The starting design was a helical minibinder of 75 residues, modelled against a phosphatase from Bacillota.

Target sequence: MNKKGWLSQAGDTIIFDMDGTLIDSVGVWNDVDAALIKELGGPEEDPSFTQRRRDELLTRFRADDDPYVSYCGELGKIYHSDKSGRDIMKRRYEIAQDFLVNRVDYKEGAPELIKKLASLGKTLVISTTTKRANMEVYRTKNRNIREKAPVDKYFVKIYTREDAERIKPDPQIHEKLLAEMGKKPEDCFIFEDSLIGVRAAKAAGIPVAAIYDKYSDAEREEINALADMTFDSSADVLKNM

Starting binder sequence: RKEFDRMSKREKVIFLRDFFDKHPDLARRVAARIGQFQDMLDDVIFASDDFDPDFFPDEDLDDLYDMYEAMKMLL

A model of the two together, with the target as the first chain:
Amino acid sequence: MNKKGWLSQAGDTIIFDMDGTLIDSVGVWNDVDAALIKELGGPEEDPSFTQRRRDELLTRFRADDDPYVSYCGELGKIYHSDKSGRDIMKRRYEIAQDFLVNRVDYKEGAPELIKKLASLGKTLVISTTTKRANMEVYRTKNRNIREKAPVDKYFVKIYTREDAERIKPDPQIHEKLLAEMGKKPEDCFIFEDSLIGVRAAKAAGIPVAAIYDKYSDAEREEINALADMTFDSSADVLKNM
Amino acid sequence: RKEFDRMSKREKVIFLRDFFDKHPDLARRVAARIGQFQDMLDDVIFASDDFDPDFFPDEDLDDLYDMYEAMKMLL
């Protein structure tokens, strides 16, 4: 398929993955821990270093009653905090909630793409492995999403982790979507960012475009080989309509 | 899946831990796409040999089994 003029090749139903495709949420737990460390008086950290140190500390504390409380306590010791490990863990959860409500945002061009497709009469659907509880936060509470393109205004249906027994790359969530909405695979077009997402779309027989997300770089060659087309961003998708 | 469902909770955790330990980078990439599975993955990977089985809800182990199946399809 040719990415230039892709819209003329797509059916009437556009299916979006959420995390890493529409929103910048894939690295969120490392971003949460980086913010926690800064709050404790630590430096700005590279997310991969944050992940590696967390792994090392959780390994060290694996015999403890609650390794995550011990991990949080060790962060406190490293940065000279007077808070207990349990109090630091409570802050970690509060920071995570703040991220989901206030910091997670649409990726470049995503609100404009959503609005443009809706204005052209396309049926827009979300098909995600994210749990319903997180989708509810994005749908009803997240400030950026509500401001820029509210989910309820533009998407007619949302399929979440709970809607399928098997997760991507199994096609089941897409197959349930097709059956419930009375659509054939050729009536639809999927946007994804991840290898599991692209494989699920291919297994369902639905045309799929990959939108770049840096957290899929380890799988980039396979994504590029399997996807029907690739875009650098939702802005790039718009440009090639 | 029938074999997994017949396992005790302790056996399920050990089975998942043993698999995820062999493929840690892939496990983390897949967990990142499933949303909030990162802490559940860490709980299993870093479980001690004498962990308390009641620490692990059945629904979390079922979700992690689905993640195991997803990883197998990528390997």

All structures and binding outcomes described here were computed, and none was measured.

The binder met the target mainly through its third, fourth and fifth helices. On helix 3, Arg28, Arg29 and Arg33 formed salt bridges with the target's Asp55, Glu219 and Asp193, respectively. On helix 4, Asp39 paired with target Arg92, and Phe46 lay against target Asp55, Leu58 and Thr59. Helix 5 offered aspartates to the target's Lys131 and Arg161, and nonpolar side chains to its Ile167, Pro169, Leu195 and Ile196.

## Mutant 1: A32M

The replacement A32M was predicted to strengthen binding. On binder helix 3, alanine had only grazed target Val26, whereas methionine rested against both Val26 and Tyr215, probably because its long, flexible side chain could cover nonpolar surface beyond a methyl group's reach. Binder Ser48 also gained a backbone hydrogen bond with target Arg62. This mutant became the running best.

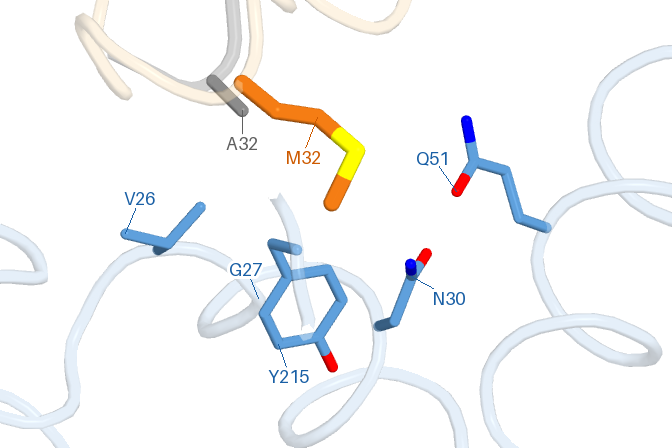
A32M near target Val26 and Tyr215, with the old side chain in gray, the new one in orange and target residues in blue. The close-ups each come from a single predicted structure, whose polar contacts are dashed; the text goes by what most predictions agree on, which may be fewer bonds.

## Mutant 2: Q36Y/L74M

Together, Q36Y/L74M strengthened predicted binding, and both were kept. In a binder loop, Gln36 had hydrogen-bonded to target Asn134, while Tyr36 leaned on target Lys131 instead. On helix 5, Met74 retained leucine's contacts with target Leu195, Ile196 and Arg199 and also reached Pro169. The backbone of binder Gly35 gained a hydrogen bond to target Trp29. Broader packing may have helped, but neither replacement was tested alone.

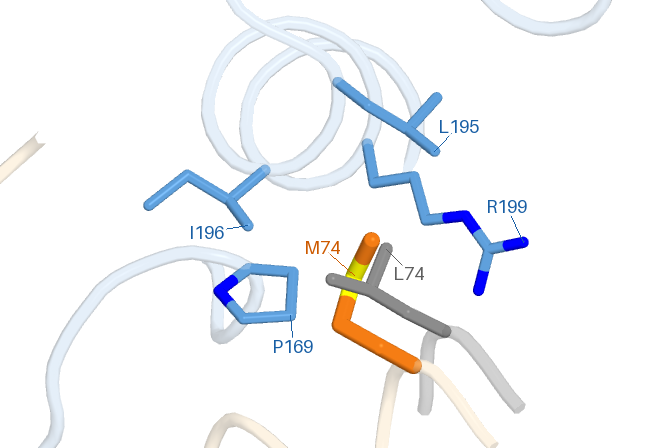
L74M among target Pro169, Leu195, Ile196 and Arg199.

## Mutant 3: P24K/F46H

With P24K/F46H, predicted binding stayed about the same. Binder Pro24, on helix 3, had made no lasting contact, and lysine only brushed target Asp55. His46 stayed against target Leu58 and Thr59 but exchanged phenylalanine's packing on Asp55 for a hydrogen bond to its backbone. Binder Asp42 gained a salt bridge with target Arg54. The replacements could have been neutral or have cancelled out, and the pair was not kept.

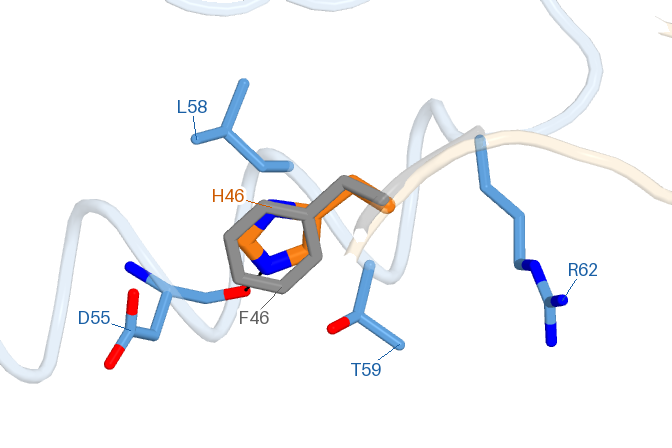
F46H beside target Asp55, Leu58, Thr59 and Arg62.

## Mutant 4: R33L

R33L was predicted to weaken binding greatly. Binder Arg33 had lain among target Val26, Ser194, Ile196 and Tyr215, with a salt bridge to Asp193 and hydrogen bonds to Ser216 and the Tyr215 backbone. With leucine, the binder could not be placed reliably. Leucine offers neither charge nor side-chain hydrogen bonds, so nonpolar packing alone was probably insufficient here. The running best stood.

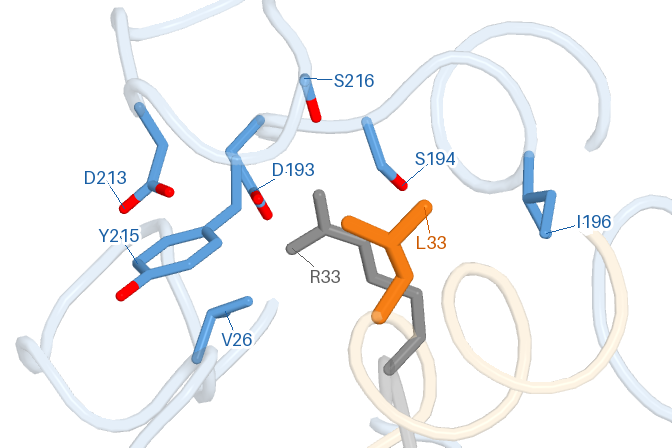
R33L with target residues including Val26, Asp193, Tyr215 and Ser216.

## Mutant 5: F37P/F46H

Predicted binding was much weaker with F37P/F46H, which was discarded. Phe37, in a binder loop, had rested on target Ile167, but proline found no stable partner. Its neighbours Gly35 and Tyr36 lost their contacts with target Trp29 and Lys131, respectively. Binder His46 preserved the packing at its site and hydrogen-bonded to target Thr59. Proline's constrained backbone may have disturbed the loop, although histidine could have shared the cost.

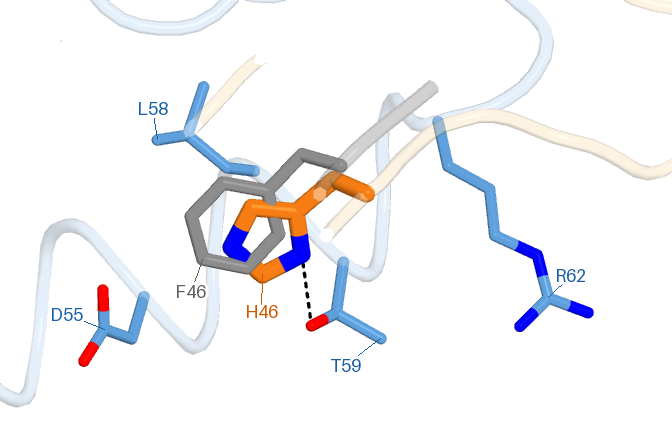
F46H and the surrounding target Asp55, Leu58, Thr59 and Arg62.

## Mutant 6: D39P/I45T

D39P/I45T left predicted binding essentially unchanged. On binder helix 4, Pro39 still touched target Trp29 but lacked aspartate's hydrogen bond to Tyr68 and salt bridge with Arg92. Thr45 lost the backbone hydrogen bond that Ile45 had made to target Arg62, and binder Met32 came away from target Val26. The contacts did not explain why these losses cost so little. Neither replacement was carried forward.

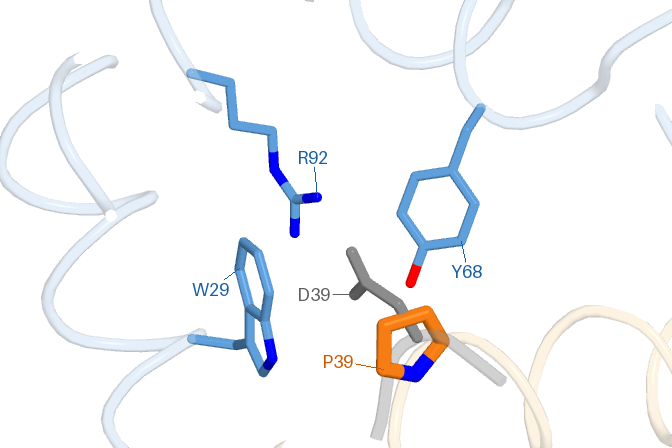
D39P near target Trp29, Tyr68 and Arg92.

## Mutant 7: P24K

On its own, P24K was predicted to strengthen binding, and it joined the running best. Where proline had lacked a steady contact, lysine again just skimmed target Asp55. Elsewhere, the binder's Arg33 gained a backbone hydrogen bond to target Thr129, Ile34 met target Ile167 and Phe37 met target Trp29. Binder Gly35 and Asp63 lost their links to target Trp29 and Arg161.

Charge attraction or a small shift of helix 3 may have been responsible. The result also suggested that F46H had offset this benefit in mutant 3.

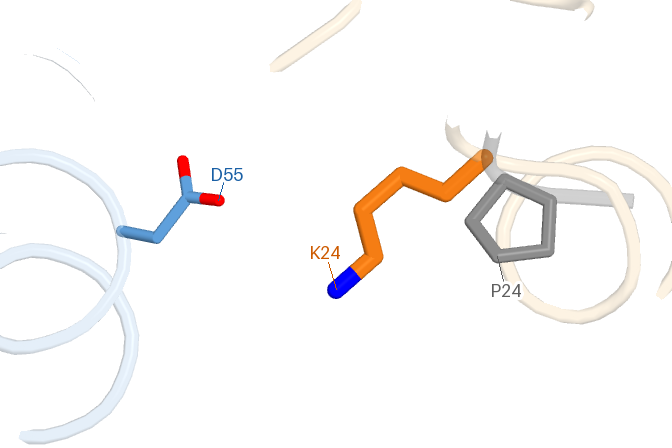
P24K with target Asp55.

## Mutant 8: F37P/F46H

Repeated with Lys24 in place, F37P/F46H was predicted to weaken binding. Binder Pro37 scarcely reached target Trp29, on which phenylalanine had rested. His46 hydrogen-bonded to target Asp55 and Thr59 but lost the backbone bond to Arg62. Binder Asp39 also lost its salt bridge with target Arg92, and Asp42 its hydrogen bond to target Tyr68. The new bonds apparently did not repay these losses, and the pair was dropped.

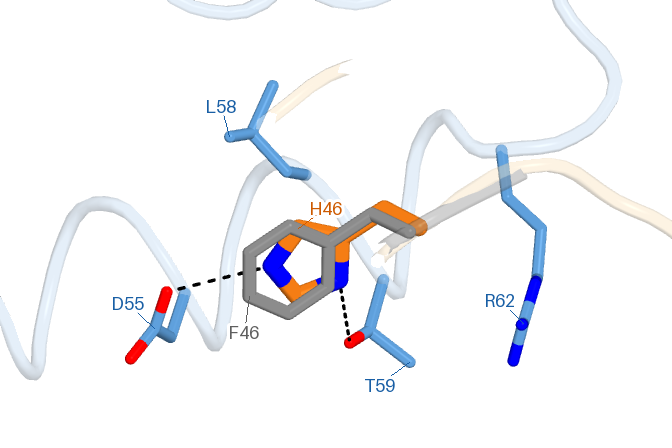
F46H shown with target Asp55, Leu58, Thr59 and Arg62.

## Mutant 9: R33K/F37P/D43N

The combination R33K/F37P/D43N was predicted to strengthen binding and became the running best. Binder Lys33 gave up several of arginine's contacts, including a salt bridge with target Asp213. It kept the bridge to target Asp193, added another to Asp17 and hydrogen-bonded to the Asp19 backbone. Lysine's compact charged tip plausibly suited this acidic pocket.

Binder Pro37 lay against target Trp29, as phenylalanine had, and Asn43, like aspartate, hardly met target Tyr68. Binder Gln38 gained hydrogen bonds to target Asn30 and Arg92, and Asp39 reached target Tyr93, while Asp42 lost its bond to target Tyr68. No single replacement could be credited, but proline at position 37 was evidently tolerable in this company.

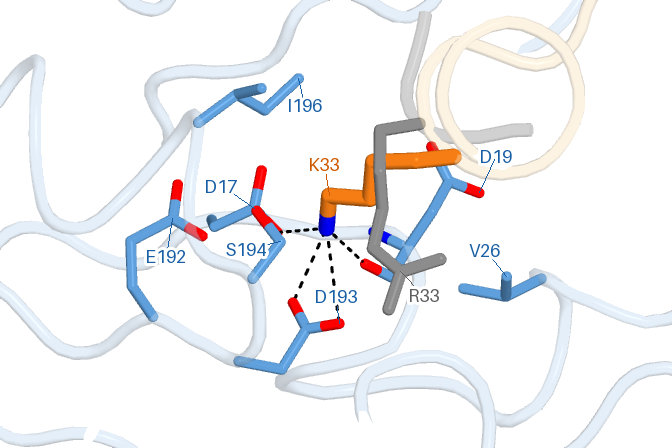
R33K with target residues including Asp17, Asp19, Asp193 and Ser194.

## Mutant 10: R29H

Binding was predicted to weaken with R29H. Binder Arg29 had lain along target Ala218 and Glu219 and formed a salt bridge with the glutamate. Histidine, shorter and mostly uncharged, managed only a hydrogen bond to it. Both reach and charge probably mattered, and arginine was retained.

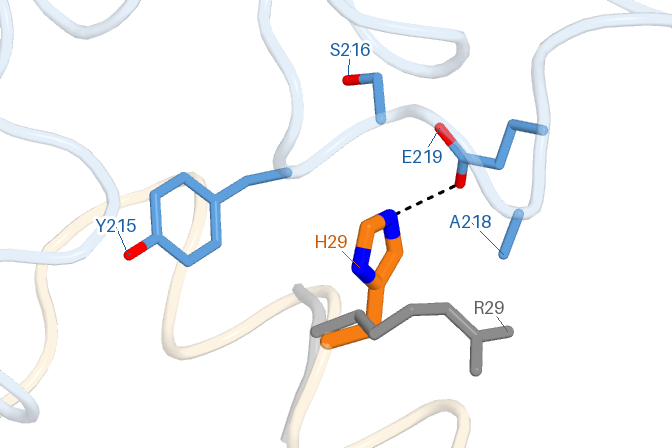
R29H near target Tyr215, Ser216, Ala218 and Glu219.

## Mutant 11: R28H

R28H sharply weakened predicted binding and was set aside. Binder Arg28 had packed against target Gln51 and paired with Asp55, while histidine only grazed them. The binder's Arg29, Ile34 and Asp39 also lost contacts, although its Met32 and Asp66 gained some. Such scattered changes suggested that the arginine helped to position the binder as a whole.

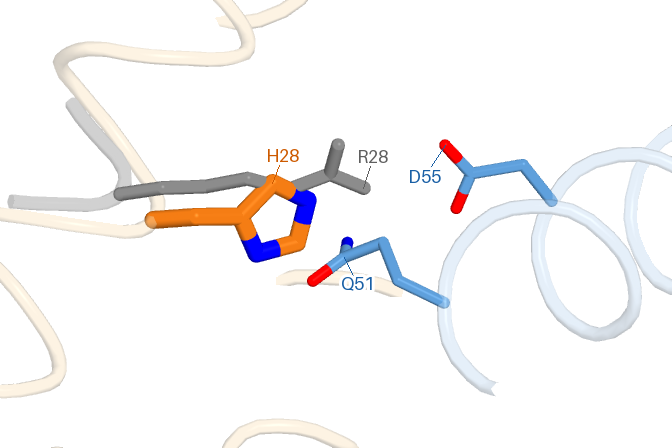
R28H beside target Gln51 and Asp55.

## Mutant 12: F46E

For F46E, the prediction was far weaker binding. Binder Phe46 had covered target Asp55 and Leu58, with a backbone hydrogen bond to Arg62, whereas the mutant had no dependable bound arrangement. Glutamate probably removed useful nonpolar packing while bringing a negative charge close to target Asp55. Phenylalanine stayed.

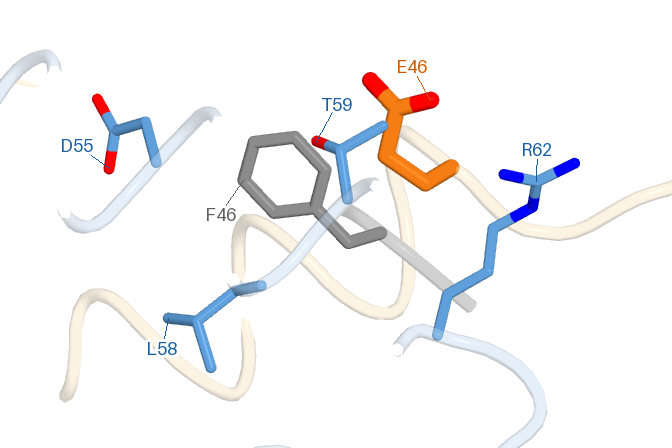
F46E with target Asp55, Leu58, Thr59 and Arg62.

## Mutant 13: A70V

A70V was predicted to weaken binding severely. On binder helix 5, alanine had sat against target Ile167, and valine touched Pro169 as well. Some contacts formed elsewhere, but the binder's Arg29 and Ile34 lost packing on target Glu219 and Ile167, and its Asp39 lost the bridge to target Arg92. The branched side chain may have acted as a wedge where the surfaces already fitted closely. The running best kept alanine.

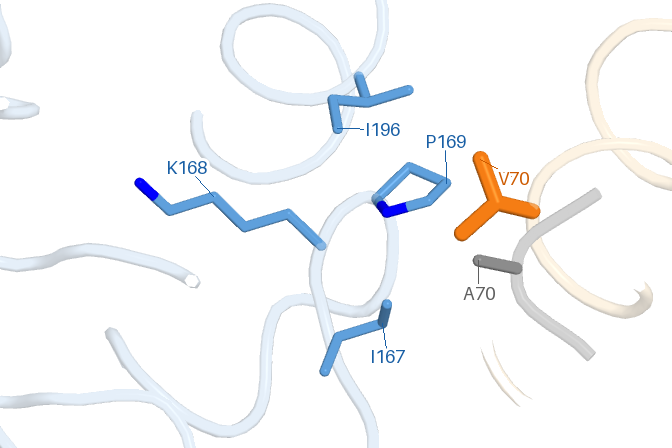
A70V near target Ile167, Lys168, Pro169 and Ile196.

## Mutant 14: I45V

I45V made no appreciable difference to predicted binding and was not adopted. At this position on binder helix 4, isoleucine and valine alike made only glancing contact with target Arg62, so removing a carbon presumably changed little that the target encountered.

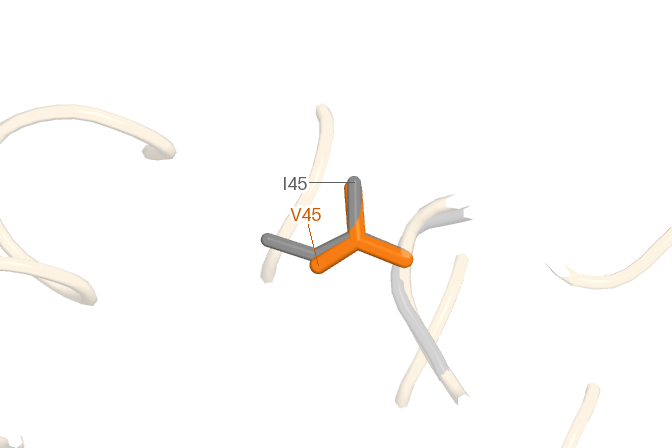
I45V, with no target residue close enough to be drawn.

## Mutant 15: K33H/D42G/N43Q

K33H/D42G/N43Q was predicted to weaken binding. Binder His33 hydrogen-bonded to target Asp193, Ser216 and the Tyr215 backbone but lacked lysine's salt bridges. Gly42 gave up aspartate's bridge to target Arg54 and its packing on Leu58 and Tyr68, while Gln43 settled against that tyrosine. Binder Tyr36 gained contacts as Pro37 and Gln38 lost theirs. The missing charge pairs were a plausible cause, though the replacements' effects could not be separated. None was kept.

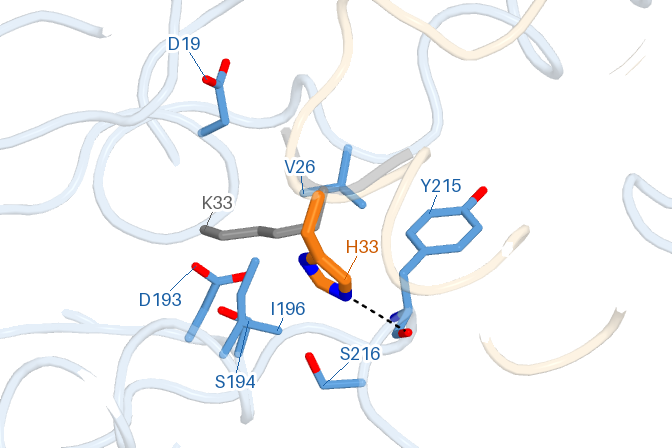
K33H with target residues including Asp19, Asp193, Tyr215 and Ser216.

## Mutant 16: D42Y

Predicted binding weakened with D42Y, leaving the running best unchanged. Binder Asp42 had paired with target Arg54 while sitting near the like-charged Asp55. Tyrosine turned that repulsion into a hydrogen bond and still touched target Leu58, but lost the salt bridge and the packing on target Tyr68. Among other shifts, binder Ile34 and Pro37 left target Ile167 and Trp29. The charge pair, or aspartate's smaller size, seemed worth more than relief from the repulsion.

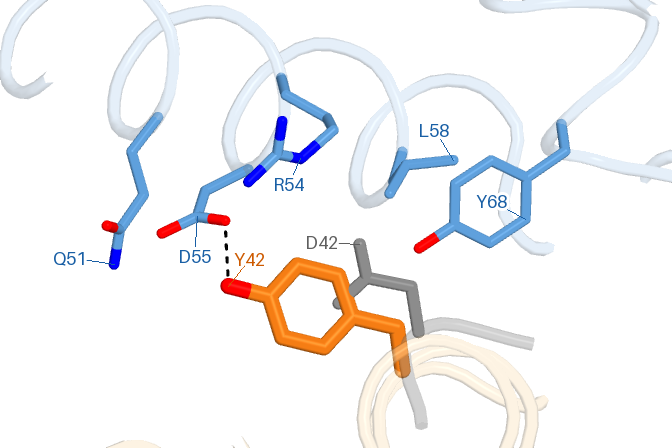
D42Y among target Gln51, Arg54, Asp55, Leu58 and Tyr68.

## The final design

The best design overall was mutant 9, carrying P24K/A32M/R33K/Q36Y/F37P/D43N/L74M. It was predicted to bind far more strongly than the starting design, and its interface was modelled with confidence.

Final binder sequence: RKEFDRMSKREKVIFLRDFFDKHKDLARRVAMKIGYPQDMLDNVIFASDDFDPDFFPDEDLDDLYDMYEAMKMML

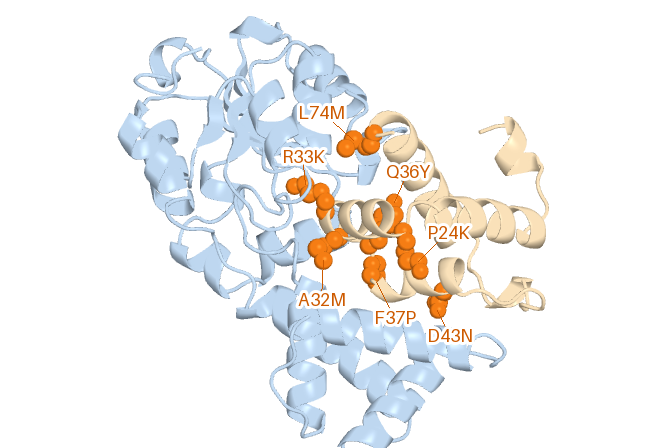
The whole final complex, with the target in pale blue, the binder in pale orange and the side chains that differ from the start as orange spheres.

The predictions favored long, positively charged side chains on binder helix 3: Arg28 facing target Asp55, Arg29 facing target Glu219, and Lys33 reaching target Asp17 and Asp193. Arginine also served at position 33, and lysine was tested there only in combination. Lys24 at the interface edge and Met32 against target Val26 and Tyr215 each helped on their own.

On helices 4 and 5, the predictions favored an acidic Asp42 near target Arg54, an aromatic, nonpolar Phe46 over target Leu58, and a small Ala70 against target Ile167. The binder's Tyr36, Pro37, Asn43 and Met74 belonged to favorable combinations, while position 45 tolerated change. The predictions argued against leucine at binder position 33, histidine at 28 or 29, glutamate and probably histidine at 46, and added bulk at 42 or 70, even where it brought new contacts.